# Reading the interface between a minibinder and signal peptidase I

The surface this binder covers on signal peptidase I is a patchwork of strands and loops, with hydrophobic side chains interspersed among charged ones. The binder, an 83-residue miniprotein, meets it mainly through helices 1 and 4 and the loop leading into helix 4.

Target sequence: MKNCLKTWTAMLAGAAALFAPTVLETTPLYVWNASDSVPIGLYRLRSADNLFVTELVAVQPPEPLAIFLDLNGYLPAGVPLLKRVLALPGQTVCRSGLTVSVDAIEMGEARDRDGRGRPLPKWQGCRVVGEGEFFVMNWQSVNSLDGRYFGFLPTSAVIGRAFPVWTWED

Starting binder: PKGMKDFNEKMQEIYRKMAAAPPEERKKYLEEMKKELRKFLKENGVSKKKAKKLEKKLEKIYKNNKDMKGKELLKFLEEVNAA

A model of the two together, with the target as the first chain:
């Protein structure tokens, strides 16, 4: 009986410790970036109200996107995307062929196949970013799997602003 | 850095106006961008030497980016925001 009480106490303490961060939402998050679309390394997350274009954000991909990324080996499930904000509500994002533009300013090009020769998702035309959504693109990387292929993301999917703590290319 | 959201929004607004303007009118928008850059760097305590280097980079982008592509401006803004 005495060993059972110690076991239950340890289990309850462990459960409380695992559950507390999810309820409180006060602890800063760190993420490790293993992809080469931004510098590989450790990033600190901070709250991400009032997004602005150029900032780096960590995004929890919505479930359909998360499944697609995991099944194709692009990003394991549960790992956040690290992408830059390129367009916010009221801006117009267009893709014509492989060329992506925002408000009639050319921002870069998509690819039709990934590094393994597999076709990448395609969309065409122009859309205005609506309230509660935004567009991400790591414009310095031709290999980044971002809004060029999967379109807009809900702003509710943002888990934080990402700041480098230690990165490989520094 | 303080004022990053306002700075980035102003720089992109000016750049959109520059891209929409006839080429002969674009220099005034370059001067507006330089003014906003100097203001932002001063408010964030960036040295005069580093500020001059960044201002020259902006001018070089203007001269070399006649097609008014966004990628070069955004790369520059990333560098400035990291300073």
């Amino acid at each position: 009986m005495k060993n059972c009480l110690k076991t239950w106490t340890a289990m309850l303490a462990g459960a409380a410790a695992l559950f507390a961060p999810t309820v409180l939402e006060t602890t800063p998050l760190y993420v490790w970036n293993a992809s080469d679309s931004v510098p590989i390394g450790l990033y600190r997350l901070r709250s991400a109200d009032n997004l602005f274009v150029t900032e780096l954000v960590a995004v929890q991909p919505p479930e359909p996107l998360a499944i697609f990324l995991d099944l194709n080996g692009y990003l394991p499930a549960g790992v956040p995307l690290l992408k830059r904000v390129l367009a916010l509500p009221g801006q117009t994002v267009c893709r014509s062929g492989l060329t992506v533009s925002v408000d009639a300013i050319e921002m870069g090009e998509a690819r039709d196949r990934d590094g393994r020769g597999r076709p990448l998702p395609k969309w065409q035309g122009c859309r205005v970013v609506g309230e509660g959504e935004f567009f991400v693109m790591n414009w310095q990387s031709v290999n980044s799997l971002d809004g060029r292929y999967f379109g807009f993301l809900p702003t509710s999917a943002v888990i934080g602003r990402a700041f480098p703590v230690w990165t490989w290319e520094d | 850095p303080k004022g990053m959201k306002d700075f980035n929004e102003k720089m992109q607004e000016i750049y959109r106006k520059m891209a929409a303007a006839p080429p002969e009118e674009r220099k005034k928008y370059l001067e507006e961008m330089k003014k906003e850059l100097r203001k932002f760097l001063k408010e964030n305590g960036v040295s005069k030497k580093k500020a001059k280097k960044l201002e020259k980079k902006l001018e070089k982008i203007y001269k070399n980016n006649k097609d008014m592509k966004g990628k070069e401006l955004l790369k520059f803004l990333e560098e400035v925001n990291a300073a």

Helix 1 lies along target N50 to V53 and reaches target D103 and I105. The loop meets target E106, while helix 4 covers target T54, R84, M107, W139 and Q140. Throughout, residues belong to the binder unless labelled as the target's.

Every structure and binding change described here comes from computational prediction, with nothing measured at the bench. Each variant is built on the best design so far and compared with it.

## 1. E78D

In helix 4, E78 rests against target R84 and W139, forming a salt bridge to R84 and hydrogen bonds to target W139 and Q140. With E78D, predicted association is on par with the starting design.

The shorter aspartate keeps the salt bridge but gives up the packing and hydrogen bonds, while L74 picks up target L86. Retaining the charge may be enough here. E78 stays.

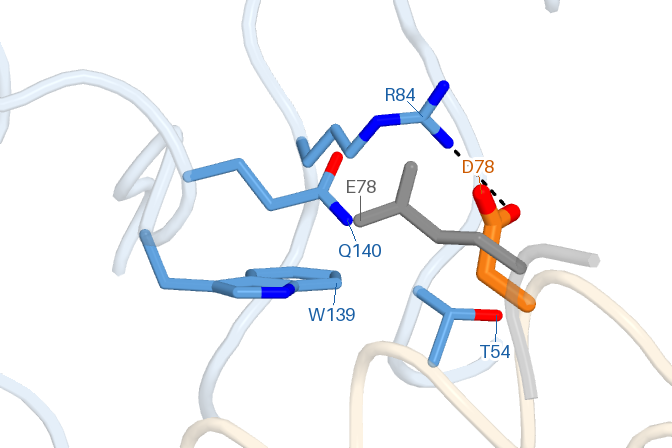
E78D beside target T54, R84, W139 and Q140, with the old side chain in gray, the new one in orange and target residues in blue. In every panel, a dashed line is a polar contact in that particular model; some don't hold up in repeat predictions, and the text doesn't count them.

## 2. F76L

F76, also in helix 4, has no lasting contact with the target. Against the starting design, F76L raises predicted affinity.

Leucine makes no lasting contact either, but L74 gains target L86, and N81 trades its hydrogen bond to target T54 for packing on target F52. The smaller side chain may let the helix settle differently. F76L is carried forward.

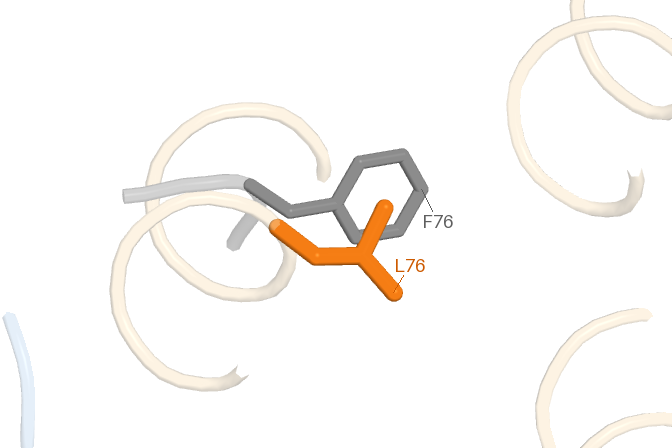
F76L, with no target residue near enough to draw.

## 3. M68R/K69A/L74F

In the loop, M68 grazes target I105, and K69 lies against target E106 in a salt bridge. L74 in helix 4 nestles against target L86, M107 and W139. Under M68R/K69A/L74F, predicted affinity goes down sharply.

The variant has no reliably modelled binding position. Losing the salt bridge or crowding the leucine's site could each matter, but the swaps cannot be separated. All are dropped.

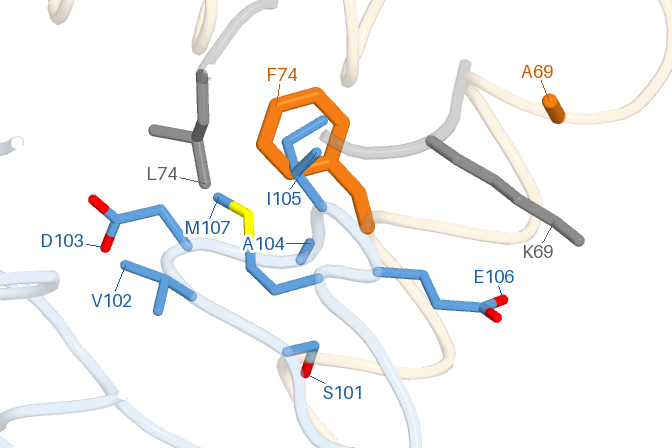
L74F and K69A, with the variant laid onto the earlier design's pose near target I105, E106 and M107.

## 4. K69M

This variant changes only K69, the loop's partner for target E106. With K69M on the binder, computed affinity is greatly decreased.

The model cannot place the complex with confidence. Methionine offers a similarly long, flexible chain without a charge, which suggests that the pairing of opposite charges is what counts. K69 stays.

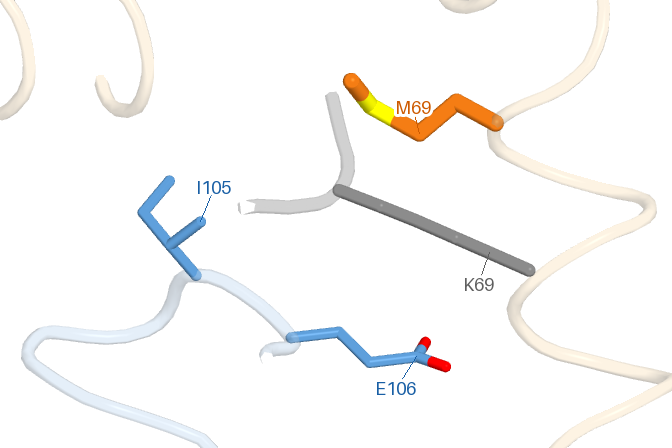
K69M, overlaid on the earlier design's pose beside target I105 and E106.

## 5. E72P

E72 sits near the start of helix 4, without a persistent target contact. For the binder carrying E72P, association is predicted to be favored over the best design so far.

Proline makes no persistent contact itself. However, K71 now leans on target M107 and hydrogen-bonds to the backbone of target W139, and E78 reaches target T54. Proline often suits a helix's first turn and may steady this one. E72P is kept.

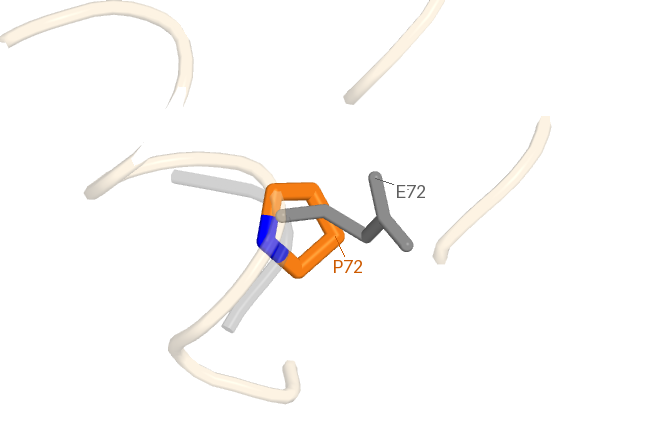
E72P, with no target residue within drawing range.

## 6. N8Q/K69E/E78D

N8 in helix 1 hydrogen-bonds to the backbone of target V53, and K69 pairs with target E106. E78 touches target T54, R84 and W139, with a hydrogen bond to the last. Relative to the best design so far, N8Q/K69E/E78D lowers predicted affinity substantially.

Q8 keeps the backbone bond and adds packing on target V53. D78 touches target T54 and pairs with target R84 but loses target W139, while K5 and K71 lose their bonds to the target backbone. E69 puts a negative charge beside target E106. That repulsion is a plausible culprit given K69M, though it is not isolated here. The variant is set aside.

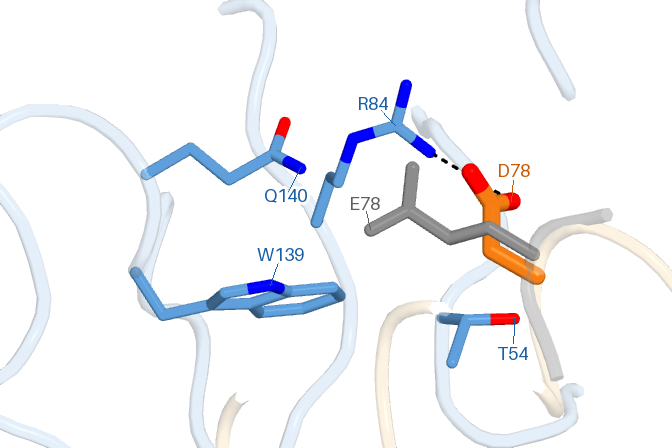
The E78D swap of this variant, with target T54, R84, W139 and Q140.

## 7. Y15Q

Y15 in helix 1 lies against target I105. Under Y15Q, modelled affinity falls steeply.

No dependable bound arrangement emerges. An aromatic ring gives isoleucine a broad nonpolar face to rest on, which a flexible, polar glutamine probably cannot supply. Y15 is retained.

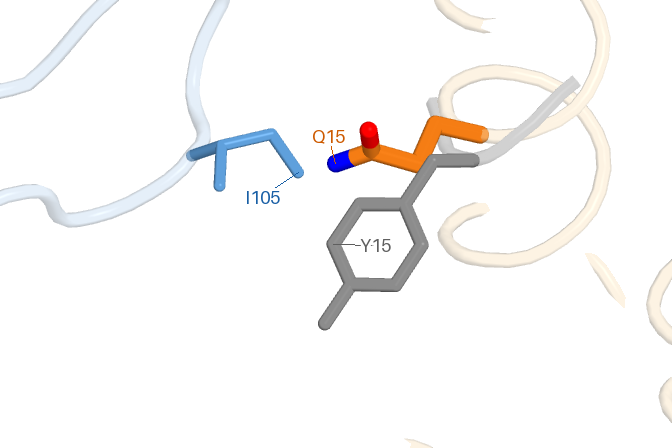
Y15Q, superimposed on the earlier design's pose next to target I105.

## 8. Q12T

Q12, a turn earlier in helix 1, touches target V53 and hydrogen-bonds to target Q91. The Q12T variant has much lower predicted affinity than the best design so far.

Threonine holds on to neither partner, and the bonds from K5 and K71 to the target backbone also disappear. The short, branched side chain seems unable to span the gap. Q12 stays.

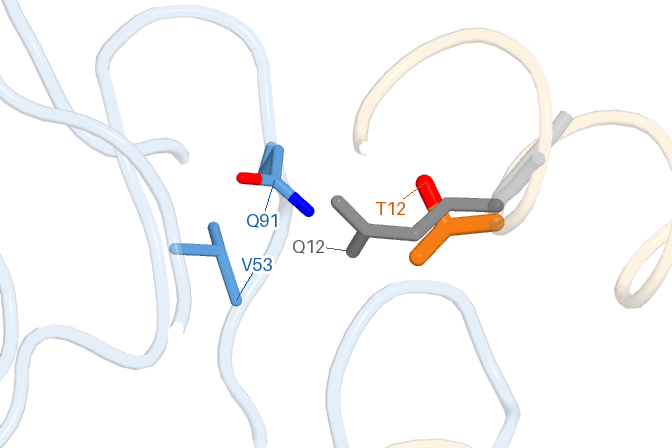
Q12T with target V53 and Q91.

## 9. L77Y

L77 in helix 4 only brushes target T54. With L77Y, association is predicted to be disfavored relative to the best design so far.

Tyrosine packs more fully on target T54, but E78 loses that residue, Q12 slips off target V53, and K71 loses its backbone bond to target W139. The larger ring may gain its contact by displacing others. L77 is retained.

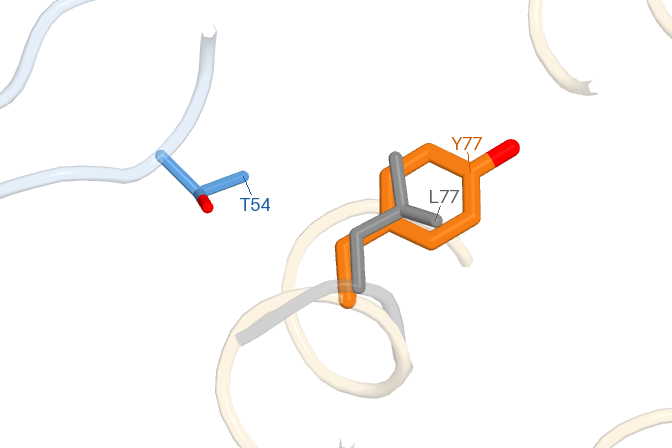
L77Y beside target T54.

## 10. K5V

K5 in helix 1 hydrogen-bonds to the backbone of target L51 and rests on target F52. Taking the best design so far as the baseline, K5V lowers computed affinity.

Valine touches target N50 instead. N81 regains its bond to target T54, while K71 loses its bond to target W139. Lysine probably fits because it combines a long nonpolar stem with a hydrogen-bonding tip, and valine has neither. K5 stays.

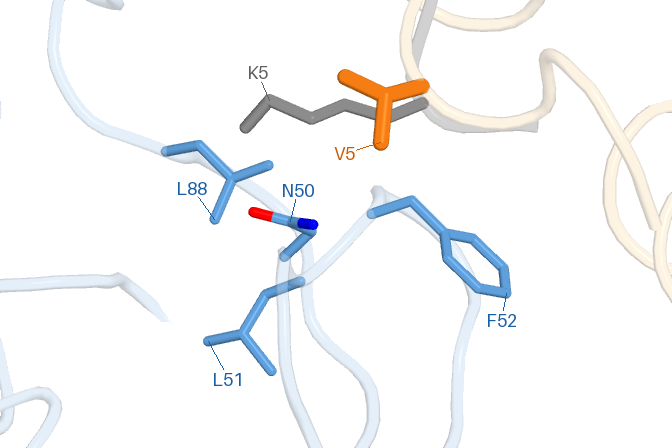
K5V among target N50, L51, F52 and L88.

## 11. Q12N/K69L/K71E

Q12 contacts target V53 and Q91, and K69 pairs with target E106. K71 in helix 4 lies against target M107 and W139, bonding to the latter's backbone. Under Q12N/K69L/K71E, expected affinity drops a long way.

The binder's placement becomes uncertain. Shortening residue 12 and removing the charge at 69 each echo an earlier loss, so nothing can be concluded about K71E alone. None of the swaps is kept.

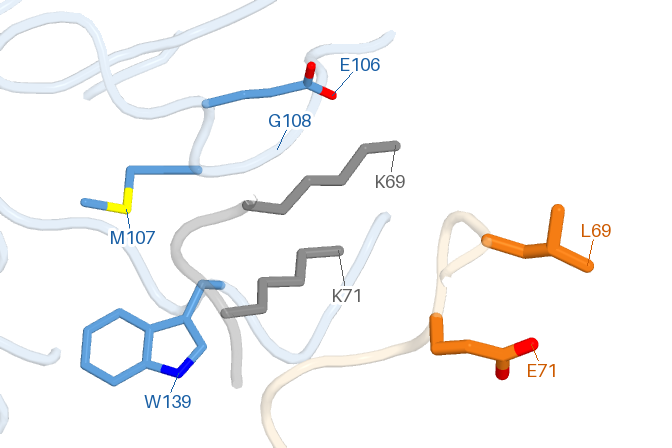
K71E and K69L, laid onto the earlier design's pose near target E106, M107 and W139.

## 12. G70Q

G70 begins helix 4 and makes a backbone-to-backbone hydrogen bond with target E106. With G70Q on the binder, predicted affinity is severely decreased.

The model finds no convincing way to seat the variant. Glycine lets backbones approach closely and adopts angles other residues resist, so a side chain may obstruct the approach or distort the turn. G70 stays.

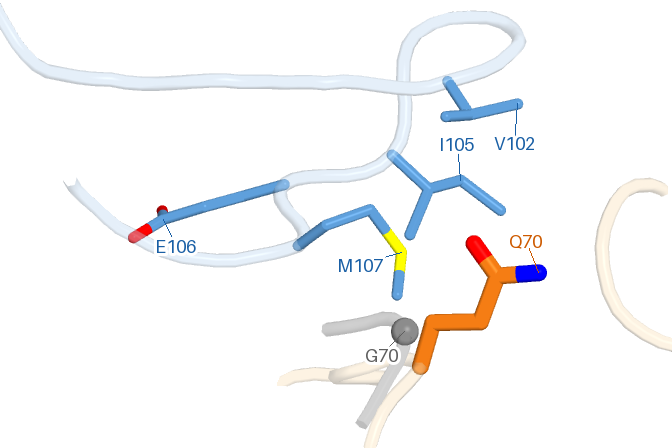
G70Q near target V102, I105, E106 and M107.

## 13. N81D

N81, near the end of helix 4, rests on target F52. For the N81D binder, modelled association is favored over the best design so far.

Aspartate preserves that packing and adds a salt bridge to target R161. Adding a complementary charge with almost no change in shape may explain the gain. N81D is carried forward.

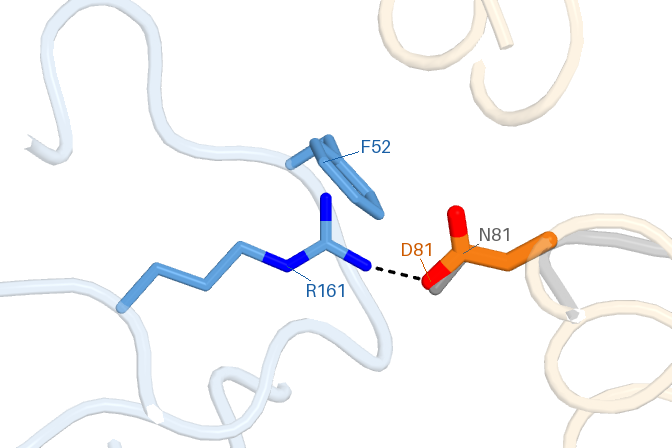
N81D with target F52 and R161.

## 14. K5E/R16Q/A19S

All these positions lie in helix 1. K5 contacts target L51 and F52, R16 lies against target D103 in a salt bridge, and A19 skims target I105. Compared with the best design so far, K5E/R16Q/A19S greatly reduces predicted affinity.

No trustworthy complex is obtained. The swaps remove positive charge from widely separated contact points, which may loosen the helix, but their individual effects are unknown. They are discarded.

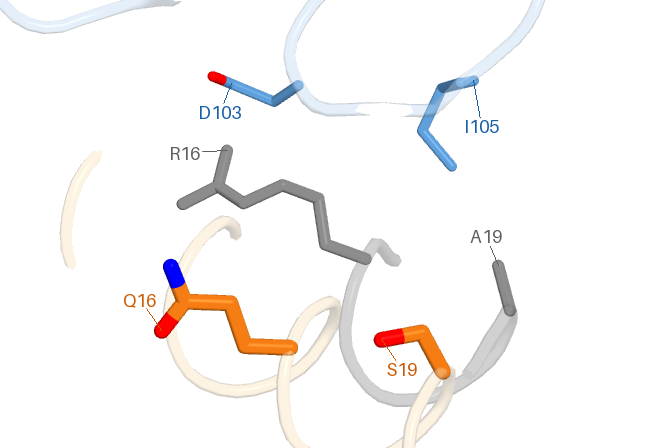
R16Q and A19S, overlaid on the earlier design's pose beside target D103 and I105.

## 15. P1M/N8V/K75M

P1, at the binder's tip, has no regular target contact. N8 bonds to the backbone of target V53, and K75 in helix 4 just reaches target Q140. Under P1M/N8V/K75M, predicted affinity goes up.

V8 replaces the hydrogen bond with packing on target V53, and M75 settles against target Q140. M1 forms no regular contact, and K71 loses target M107. Better nonpolar packing is a reasonable explanation, although no single swap can be credited. All three are kept.

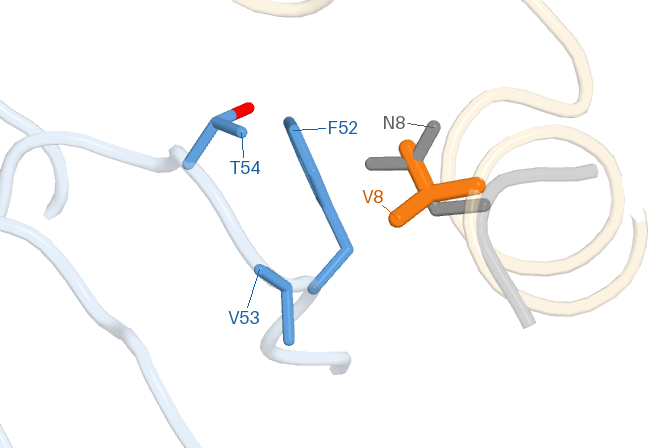
The N8V swap beside target F52, V53 and T54.

## 16. V8I

V8 sits against target V53. The V8I variant roughly matches the best design so far in computed affinity.

The slightly larger isoleucine touches both target F52 and V53, while L77 loses target T54. The gain and loss may offset each other. V8 stays.

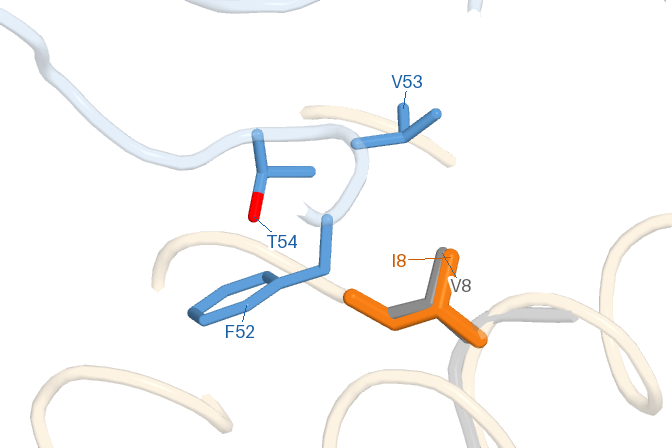
V8I with target F52, V53 and T54.

## 17. D81N

D81 rests on target F52 and pairs with target R161. For the binder carrying D81N, predicted association is on par with the best design so far.

Asparagine keeps the packing and loses the salt bridge. The contacts do not explain why N81D helped earlier while its reversal costs nothing evident. The bridge's value may be modest or depend on the surrounding sequence. D81 is retained.

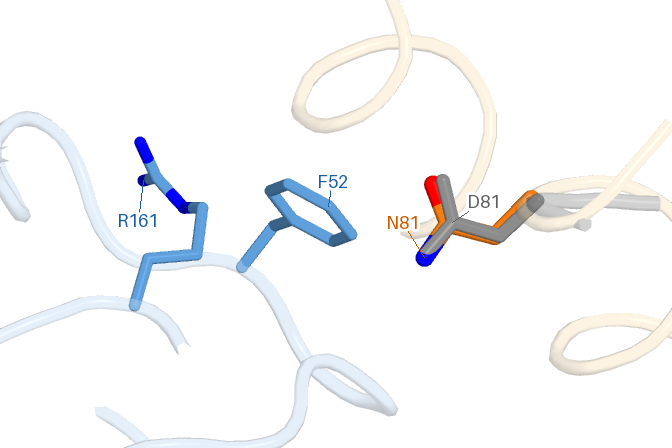
D81N with target F52 and R161.

## 18. V8Y

This swap again replaces V8, the helix 1 neighbor of target V53. With the best design so far as the baseline, V8Y lowers predicted affinity markedly.

Tyrosine spreads over target F52, V53 and T54, and L77 loses target T54. Isoleucine caused the same lost contact without a penalty, so that alone is unlikely to be the reason. More probably, the ring is too bulky for this site. V8 stays.

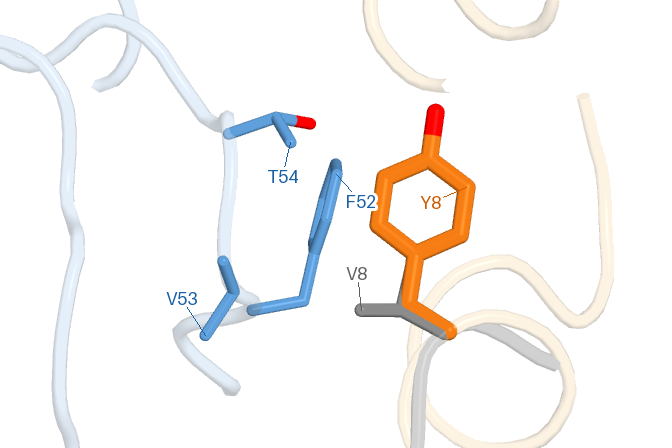
V8Y against target F52, V53 and T54.

## The best design and what the target favors

The overall best is variant 15, which carries P1M/N8V/E72P/K75M/F76L/N81D relative to the start. It is predicted to bind far better than the starting design, and its interface is modelled with confidence.

Final binder: MKGMKDFVEKMQEIYRKMAAAPPEERKKYLEEMKKELRKFLKENGVSKKKAKKLEKKLEKIYKNNKDMKGKPLLMLLEEVDAA

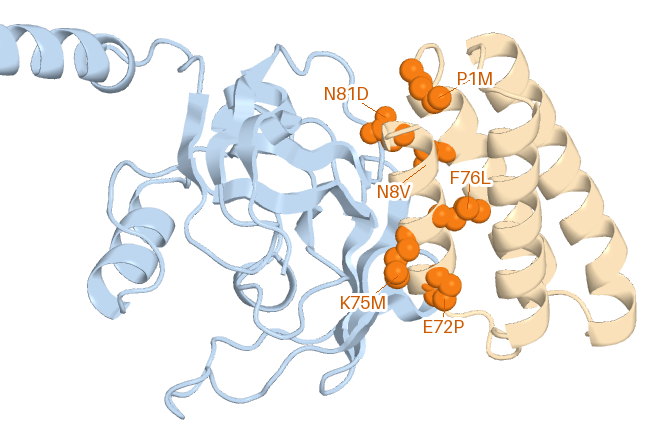
The final complex, with the target in pale blue, the binder in pale orange and side chains that differ from the start as orange spheres.

The predictions favor a positive residue at 69 facing target E106, followed by glycine at 70 for close backbone contact. Along helix 1, they favor lysine at 5 by target L51 and F52, a compact hydrophobic residue at 8 on target V53, glutamine's reach at 12, and an aromatic ring at 15 on target I105. R16 pairs with target D103, though it is never tested alone.

On helix 4, the preferred design places L74 against target L86, M107 and W139, M75 against target Q140, and either acidic residue at 78 by target R84. Position 81 accepts aspartate or asparagine on target F52. Away from the contacts, proline at 72 and leucine at 76 improve predicted binding, perhaps by shaping the helix.

The models argue against removing the charge at 69, adding a side chain at 70, shortening residues 5 or 12, trading the ring at 15 for a polar chain, and putting tyrosine at 8 or 77, where extra contact comes with weaker predicted binding.